# A nanobody against a Eucalyptus SKP1 component

The target is a Eucalyptus SKP1 component POZ domain-containing protein, possibly just one domain of it: MSSSRKIVLESSDKESFEVEVAVALECQTIKHMIEDDCAGDGIPLPNVSSKILSKIIEFCRKHVDADRERAGSASPAAADDELKAWDAEFIKVDQATLFDLILQII

The starting nanobody, numbered sequentially rather than by an antibody scheme, is: QVQLQESGGGLVQAGGSLRLSCAASGTTSSILYMGWYRQAPGKERELVAGILDDGGTRYADSVKSRFTISRDNAKNTVYLQMNSLKPEDTAVYYCAAVLKYDPLQPYWGQGTQVTVSS

Predicted complex (target, then binder):
Amino acid sequence: MSSSRKIVLESSDKESFEVEVAVALECQTIKHMIEDDCAGDGIPLPNVSSKILSKIIEFCRKHVDADRERAGSASPAAADDELKAWDAEFIKVDQATLFDLILQII
Amino acid sequence: QVQLQESGGGLVQAGGSLRLSCAASGTTSSILYMGWYRQAPGKERELVAGILDDGGTRYADSVKSRFTISRDNAKNTVYLQMNSLKPEDTAVYYCAAVLKYDPLQPYWGQGTQVTVSS
Repeated sequence: MSSSRKIVLESSDKESFEVEVAVALECQTIKHMIEDDCAGDGIPLPNVSSKILSKIIEFCRKHVDADRERAGSASPAAADDELKAWDAEFIKVDQATLFDLILQII
Repeated sequence: QVQLQESGGGLVQAGGSLRLSCAASGTTSSILYMGWYRQAPGKERELVAGILDDGGTRYADSVKSRFTISRDNAKNTVYLQMNSLKPEDTAVYYCAAVLKYDPLQPYWGQGTQVTVSS
């Protein structure tokens, strides 16, 4: 029996999000902080609002779930196409939100 | 796989100008975002300017009014016009791109050196 390791992310407006490490590692910025051994007290994201952080987590969780589903799929190419369609829909947000998503993940 | 090739860096005197270019190849997917980042010795990499496929732009405060980002979507190429250069602008400049179908997975260039002398 194994358990997933979890970490806590704290938004700029001081909301806490507990997420599986695998989900957090989909975000390059958070991955760097985990690799720098900053996860002891949780990871503060002082430039990321809770609204934007929840969208980042939604994206990352979707991709982790999709990777797991792909591994068990009879048609991995179809699963990849479905994820691409989801991503295209996910970015249908206003321009300011889109910049925040991109710049806070990079 | 997506490849980004920067060019246009070099040595320039303070007050001078440079134009950086970055061409993306290795994809048929639409490029949602292209941007310029820089890293000076002993500092973290920072955003300089970014541009979306619809033309929306964002700039770091330190370069507003002096730098202009633009892109040519037909060539998958982003440009950075750098005017009124200061010694503080000295850094390695990196190009980044994000594809529409994988919008939170960045691709990076190898960087080009910009050195601004007094």

All structures and outcomes here are computed, and none is confirmed by experiment.

## The loops around target Phe99

The first variant combines Y33F, L52S and L104D. Binder Tyr33 in CDR1 and Leu52 in CDR2 pack against target Phe99 and its neighbors, while Leu104 in CDR3 touches target Phe59, Leu101 and Ile105. With these changes, predicted binding weakens sharply. No reliable complex emerges, plausibly because polar side chains replace two leucines on hydrophobic surfaces.

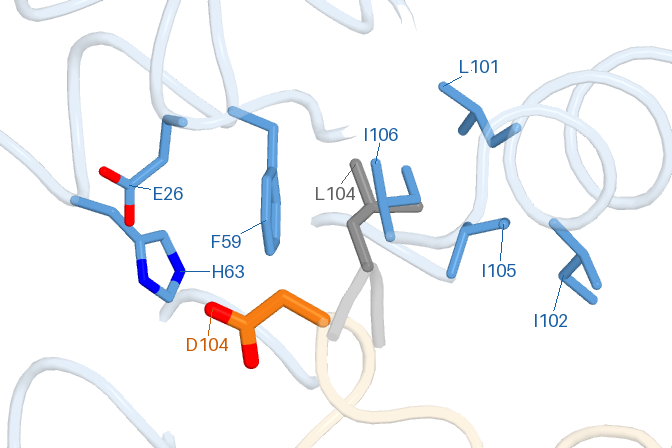
L104D near target Phe59, Leu101 and Ile105, with the old side chain gray, the new one orange and target residues blue. Only one of the repeated predictions is pictured each time, with dashes for its possible hydrogen bonds; the discussion ignores those that don't recur across predictions.

G50T and G56I add side chains to CDR2 glycines that graze target Phe99. Compared with the current lead, still the starting design, predicted affinity falls steeply. The binder's placement becomes uncertain; β-branched residues may strain a loop built around glycine.

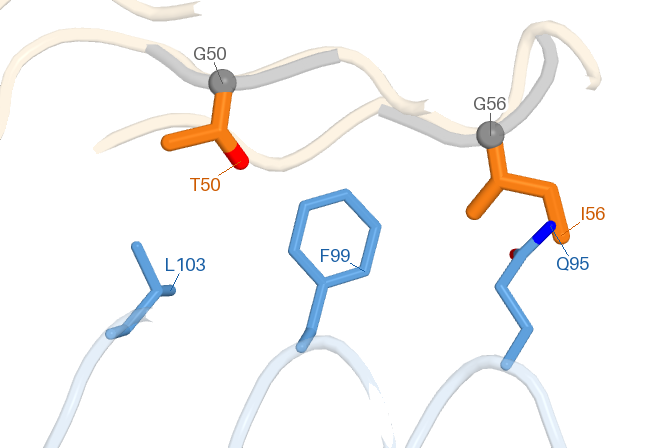
G50T and G56I overlaid on the earlier pose, near target Gln95 and Phe99.

G50T returns with L52E, replacing the leucine that covers target Gln95, Leu98 and Phe99. The pair is predicted to weaken binding greatly. The model finds no dependable arrangement, perhaps because burying a carboxylate there is costly.

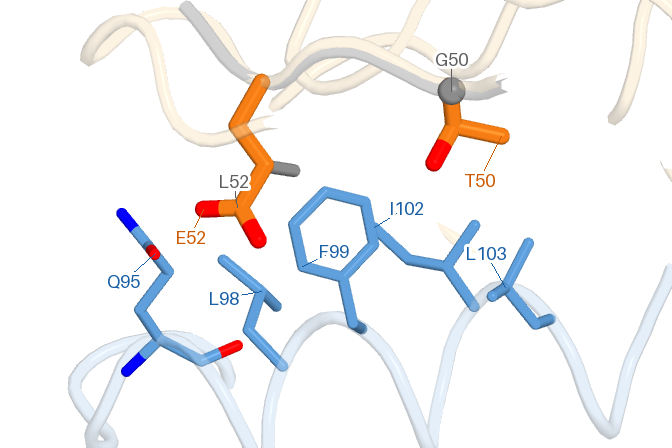
G50T and L52E overlaid on the earlier pose, near target Leu98 and Phe99.

G56Q and Y101L alter a glycine skimming target Gln95 and a CDR3 tyrosine resting on target Lys84. Once they are introduced, modelled binding is much weaker. Gln56 reaches target Gln95, but binder Leu101 finds no stable partner, and Leu32 and Lys100 leave target Ile91. That edge of the interface seems to loosen.

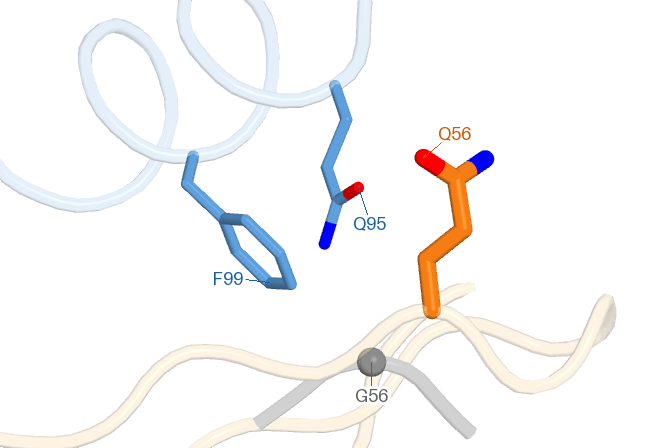
G56Q beside target Gln95 and Phe99.

L52F, R58E and Y101R affect the same leucine and tyrosine, plus binder Arg58, which lies on target Phe99 and forms a salt bridge with target Asp100. Against the current lead, expected affinity drops heavily. The complex is poorly defined, though charge repulsion is a suspect: Glu58 could face target Asp100, and Arg101 target Lys84.

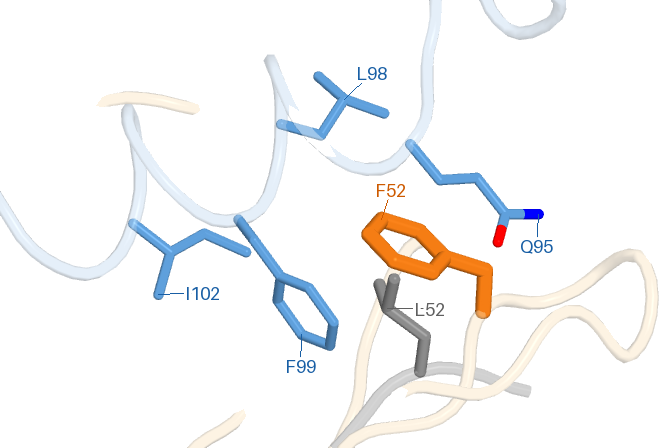
L52F among target Gln95, Leu98, Phe99 and Ile102.

L32I reshapes a CDR1 leucine touching target Ile91, Leu98 and Ile102, while R58F removes the charge that pairs with target Asp100. The prediction is far weaker binding. Without a trustworthy structure, altered shape and lost charge cannot be told apart as causes.

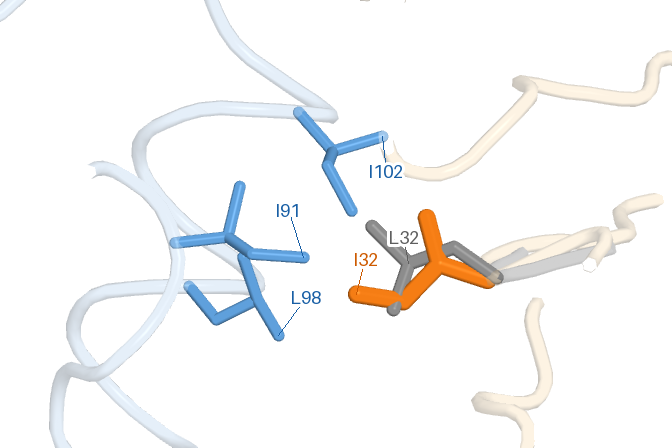
L32I overlaid on the earlier pose, near target Ile91, Leu98 and Ile102.

## CDR3 and the surface around target Phe59

Y101F, D102R and P103L rewrite a stretch of CDR3. Binder Tyr101 touches target Lys84, Asp102 only brushes target Phe59, His63 and Asp87, and Pro103 packs on target Phe59, Asp87 and Ile91. With all three, predicted binding improves, and this variant becomes the current lead.

Binder Phe101 spreads over target Leu83, Lys84 and Asp87, and binder Leu103 meets target Phe59, Phe90, Ile91 and Leu101. Arg102 forms a salt bridge with target Asp67 and hydrogen bonds with His63 and Asp87, the latter involving backbone. A positive charge probably suits these acidic surroundings, although the three changes share the credit.

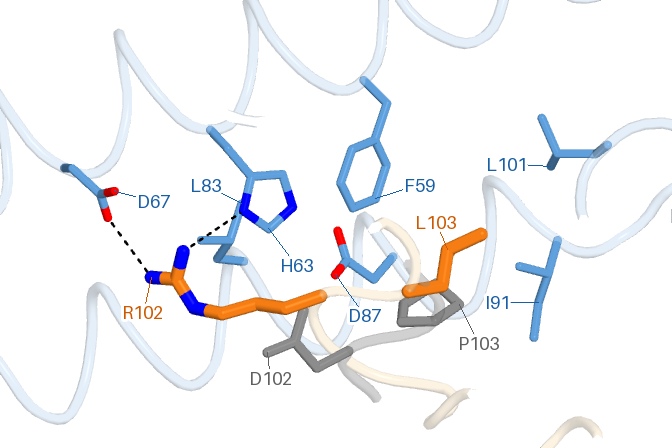
D102R and P103L near target Phe59, His63, Asp67 and Asp87.

V98L enlarges a CDR3 valine just reaching target Ile102 and Ile106, and F101E replaces the newly placed ring. Relative to the current lead, computed affinity declines. Binder Leu98 packs on both isoleucines, but Glu101 makes little contact, suggesting that the lost ring packing outweighs the gain.

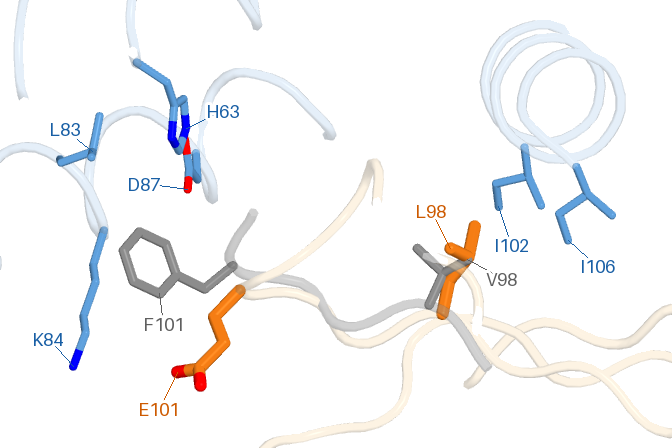
V98L and F101E near target Ile102, Ile106, Lys84 and Asp87.

S30D changes a CDR1 serine with no lasting target contact. It comes with L104F, whose leucine now sits against target Cys27, Ile56, Phe59 and Ile105. The pair is predicted to strengthen binding, and both are carried forward. Phe104 keeps those contacts and a backbone hydrogen bond to target Gln28, and adds target Phe90 and Leu101. Fuller filling of this hydrophobic pocket is the likely reason, though Asp30, still out of contact, is not tested separately.

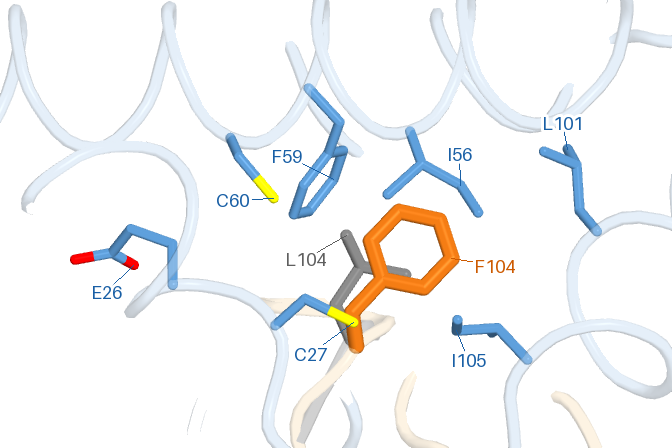
L104F among target Cys27, Ile56, Phe59 and Ile105.

L52F and F104P replace the leucine on target Phe99 and the ring in that pocket. With them, expected binding deteriorates severely. No convincing complex forms; proline offers less bulk and no backbone NH, so it may disrupt both packing and the bond to target Gln28.

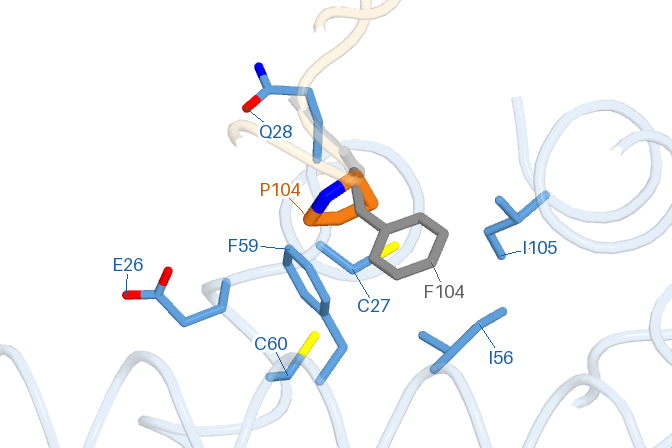
F104P overlaid on the earlier pose, near target Gln28, Ile56 and Phe59.

G50D alters a glycine bordering target Phe99, and R102A truncates the arginine now engaging target Glu26, His63, Asp67 and Asp87. Beside the current lead, this variant shows a large predicted loss of affinity. Asp50 touches target Phe99, while Ala102 holds nothing. Losing the polar network probably hurts, as may placing a charge against a ring.

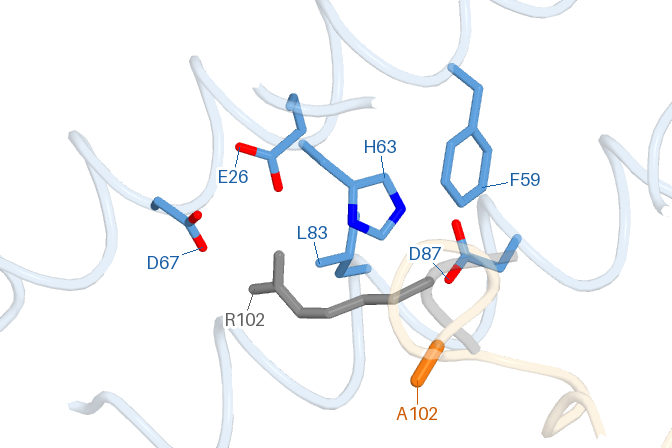
R102A near target Glu26, His63, Asp67 and Asp87.

Y33M, G56T and F104A change the tyrosine on target Phe99, Ile102 and Leu103, the glycine near target Gln95, and the pocket-filling ring. They are predicted to weaken binding substantially. Thr56 gains packing, but Met33 misses target Leu103, Ala104 hardly touches the pocket, and Arg102 loses its bonds to target Glu26 and His63. The ring may help position its neighbors.

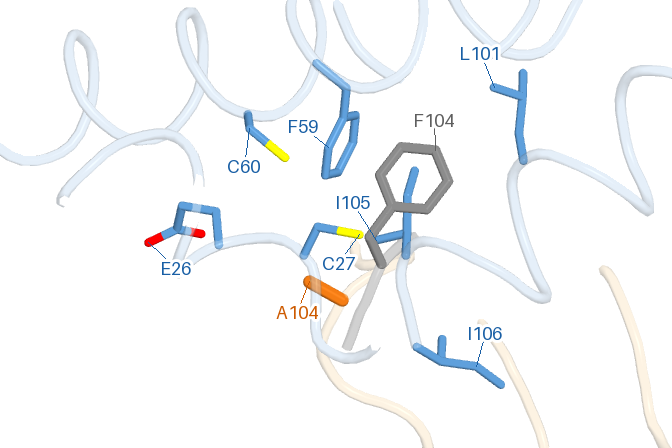
F104A near target Cys27, Phe59, Leu101 and Ile105.

## The target helix from Gln95 to Leu103

Y33R and P106K replace that tyrosine and a CDR3 proline lying on target Ile106. When both enter the binder, modelled binding becomes far weaker. The binding mode is unresolved, possibly because two charges meet nonpolar surface.

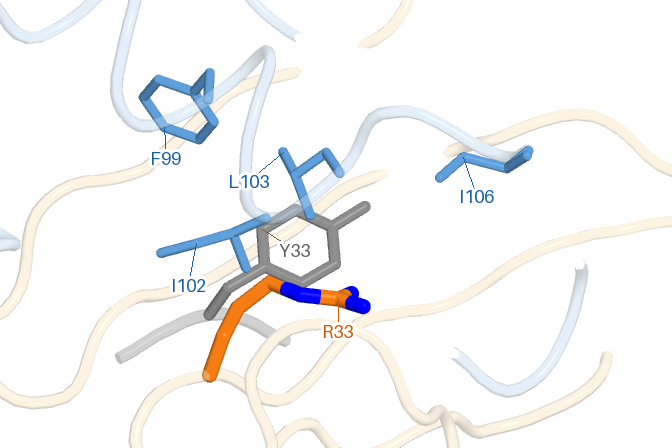
Y33R near target Phe99, Ile102 and Leu103.

L52M and R58W alter the leucine spanning target Gln95, Leu98 and Phe99 and the arginine now packed on target Phe99 and Leu103. Compared with the current lead, predicted affinity is much lower. Trp58 keeps both contacts, but Met52 loses target Gln95, and binder Leu32, Tyr33 and Phe101 each lose a partner. Hydrophobicity alone seems insufficient without matching shape.

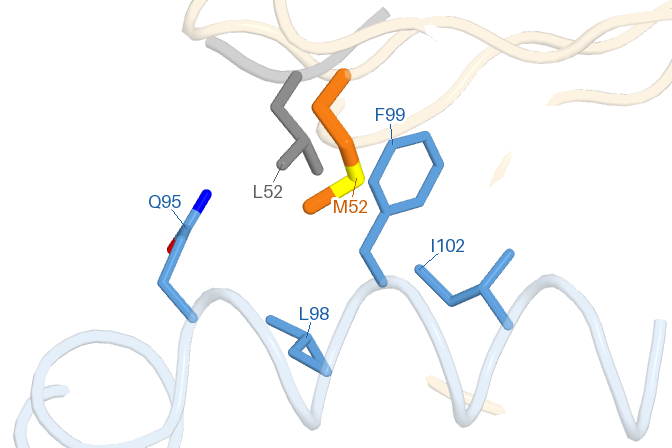
L52M beside target Gln95, Leu98 and Phe99.

G50Y and L52F put rings at two CDR2 positions adjoining target Phe99. The computation predicts weaker binding. Tyr50 packs on target Phe99 and Phe52 on target Leu98 and Ile102, while Leu32 and Tyr33 lose contacts, as though crowded out. New hydrogen bonds to target Gln28 apparently fail to compensate.

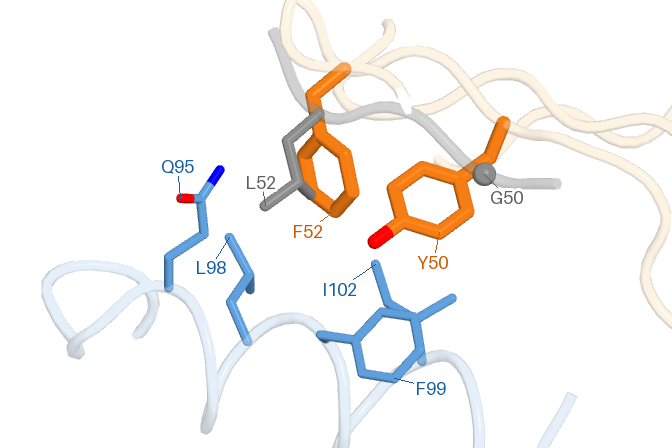
G50Y and L52F near target Leu98, Phe99 and Ile102.

L32G removes the side chain touching target Ile91, Leu98 and Ile102, and Y33F removes the hydroxyl from the ring on target Phe99. With these, predicted binding weakens. Phe33 retains the tyrosine's contacts and Gly32 makes none, so the missing leucine is the likelier cause.

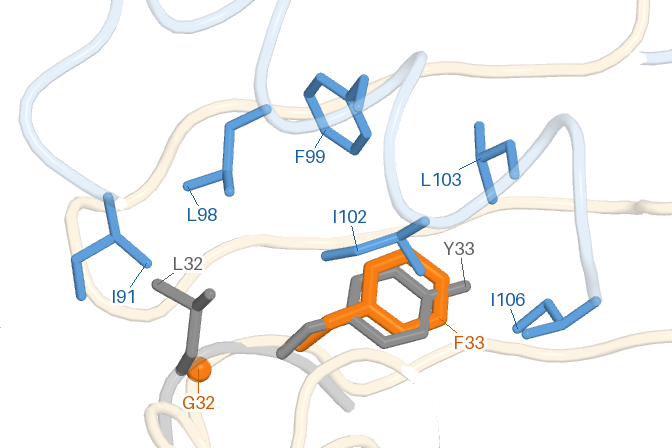
L32G and Y33F near target Ile91, Leu98, Phe99 and Ile102.

D54Y and G56Y replace a CDR2 aspartate hydrogen-bonded to target Gln95 and the nearby glycine. Against the current lead, computed affinity falls sharply. Tyr54 loses the bond, and Tyr56 covers target Gln95, Ala96 and Phe99, while Tyr33 and Arg58 leave target Leu103. The added bulk may shift the binder.

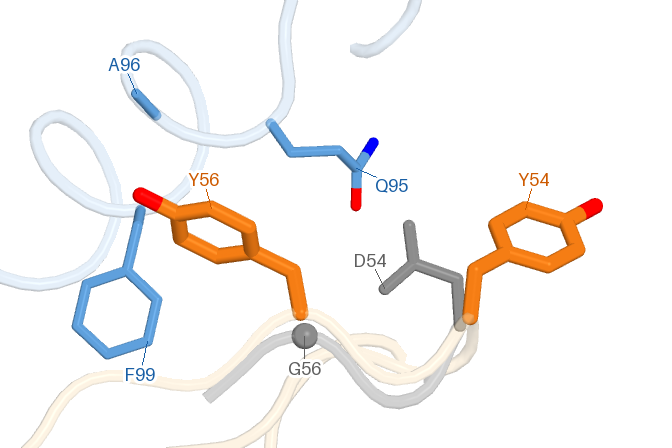
D54Y and G56Y near target Gln95, Ala96 and Phe99.

## The rim of the interface and the CDR3 pocket

T57A and V98N change peripheral residues, one skimming target Phe99 and the other target Ile102 and Ile106. They are predicted to strengthen binding, and both join the current lead. Neither new side chain makes much contact. Binder Pro106 and Trp108 gain hydrogen bonds to target Gln28, while Asp54 loses its bond to target Gln95. The Gln28 bonds also appear with G50Y and L52F, so contacts alone do not explain the gain.

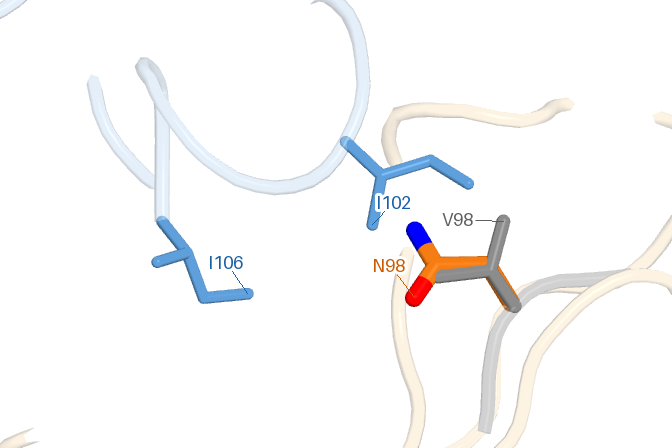
V98N near target Ile102 and Ile106.

L103Y and F104Y put tyrosines in place of the binder leucine on target Phe59 and the ring in the pocket. With both, expected binding is far weaker. Tyr103 packs on target Phe59, Asp87 and Ile91 and bonds to Asp87's backbone, but Tyr104 keeps only target Phe59 and picks up His63. The pocket may reject a hydroxyl, or the larger neighbor may displace the ring.

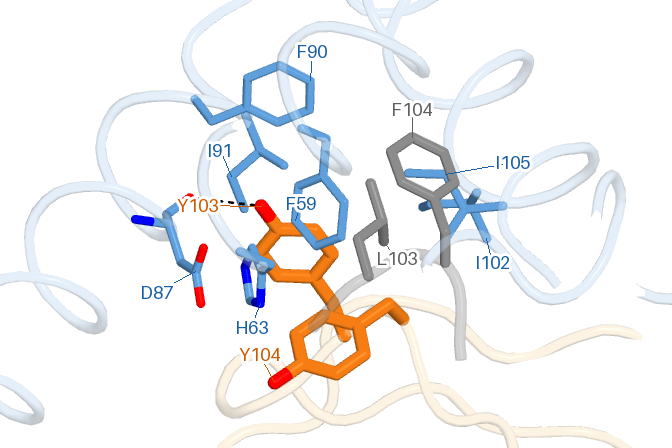
L103Y and F104Y near target Phe59, His63, Asp87 and Ile91.

## What the target favors

The best design carries S30D, T57A, V98N, Y101F, D102R, P103L and L104F. It has a confidently modelled interface and far better predicted binding than the start.

Its sequence is: QVQLQESGGGLVQAGGSLRLSCAASGTTSDILYMGWYRQAPGKERELVAGILDDGGARYADSVKSRFTISRDNAKNTVYLQMNSLKPEDTAVYYCAANLKFRLFQPYWGQGTQVTVSS

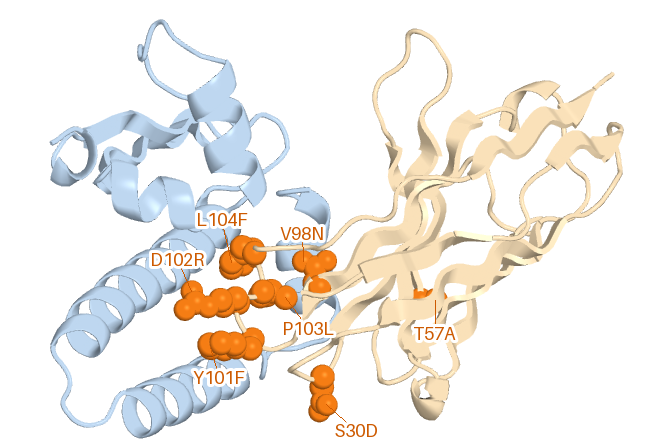
The final complex, with the target pale blue, the binder pale orange and changed side chains as orange spheres.

The predictions favor a CDR3 with phenylalanine at 104 filling the pocket between target Ile56, Phe59 and Ile105, leucine at 103 against target Phe59, arginine at 102 reaching target Glu26, His63 and Asp67, and phenylalanine at 101 over target Leu83 and Lys84. Along the target's Phe99 helix, they favor keeping binder Leu32, a ring at 33, Leu52 and Arg58, with framework Tyr37, Leu47 and Trp108 covering target Leu103 and Ile106.

They disfavor side chains at binder Gly50 and Gly56, charges on the hydrophobic patches, and small or polar residues at 104. Because every variant combines changes, these preferences for individual positions remain inferences.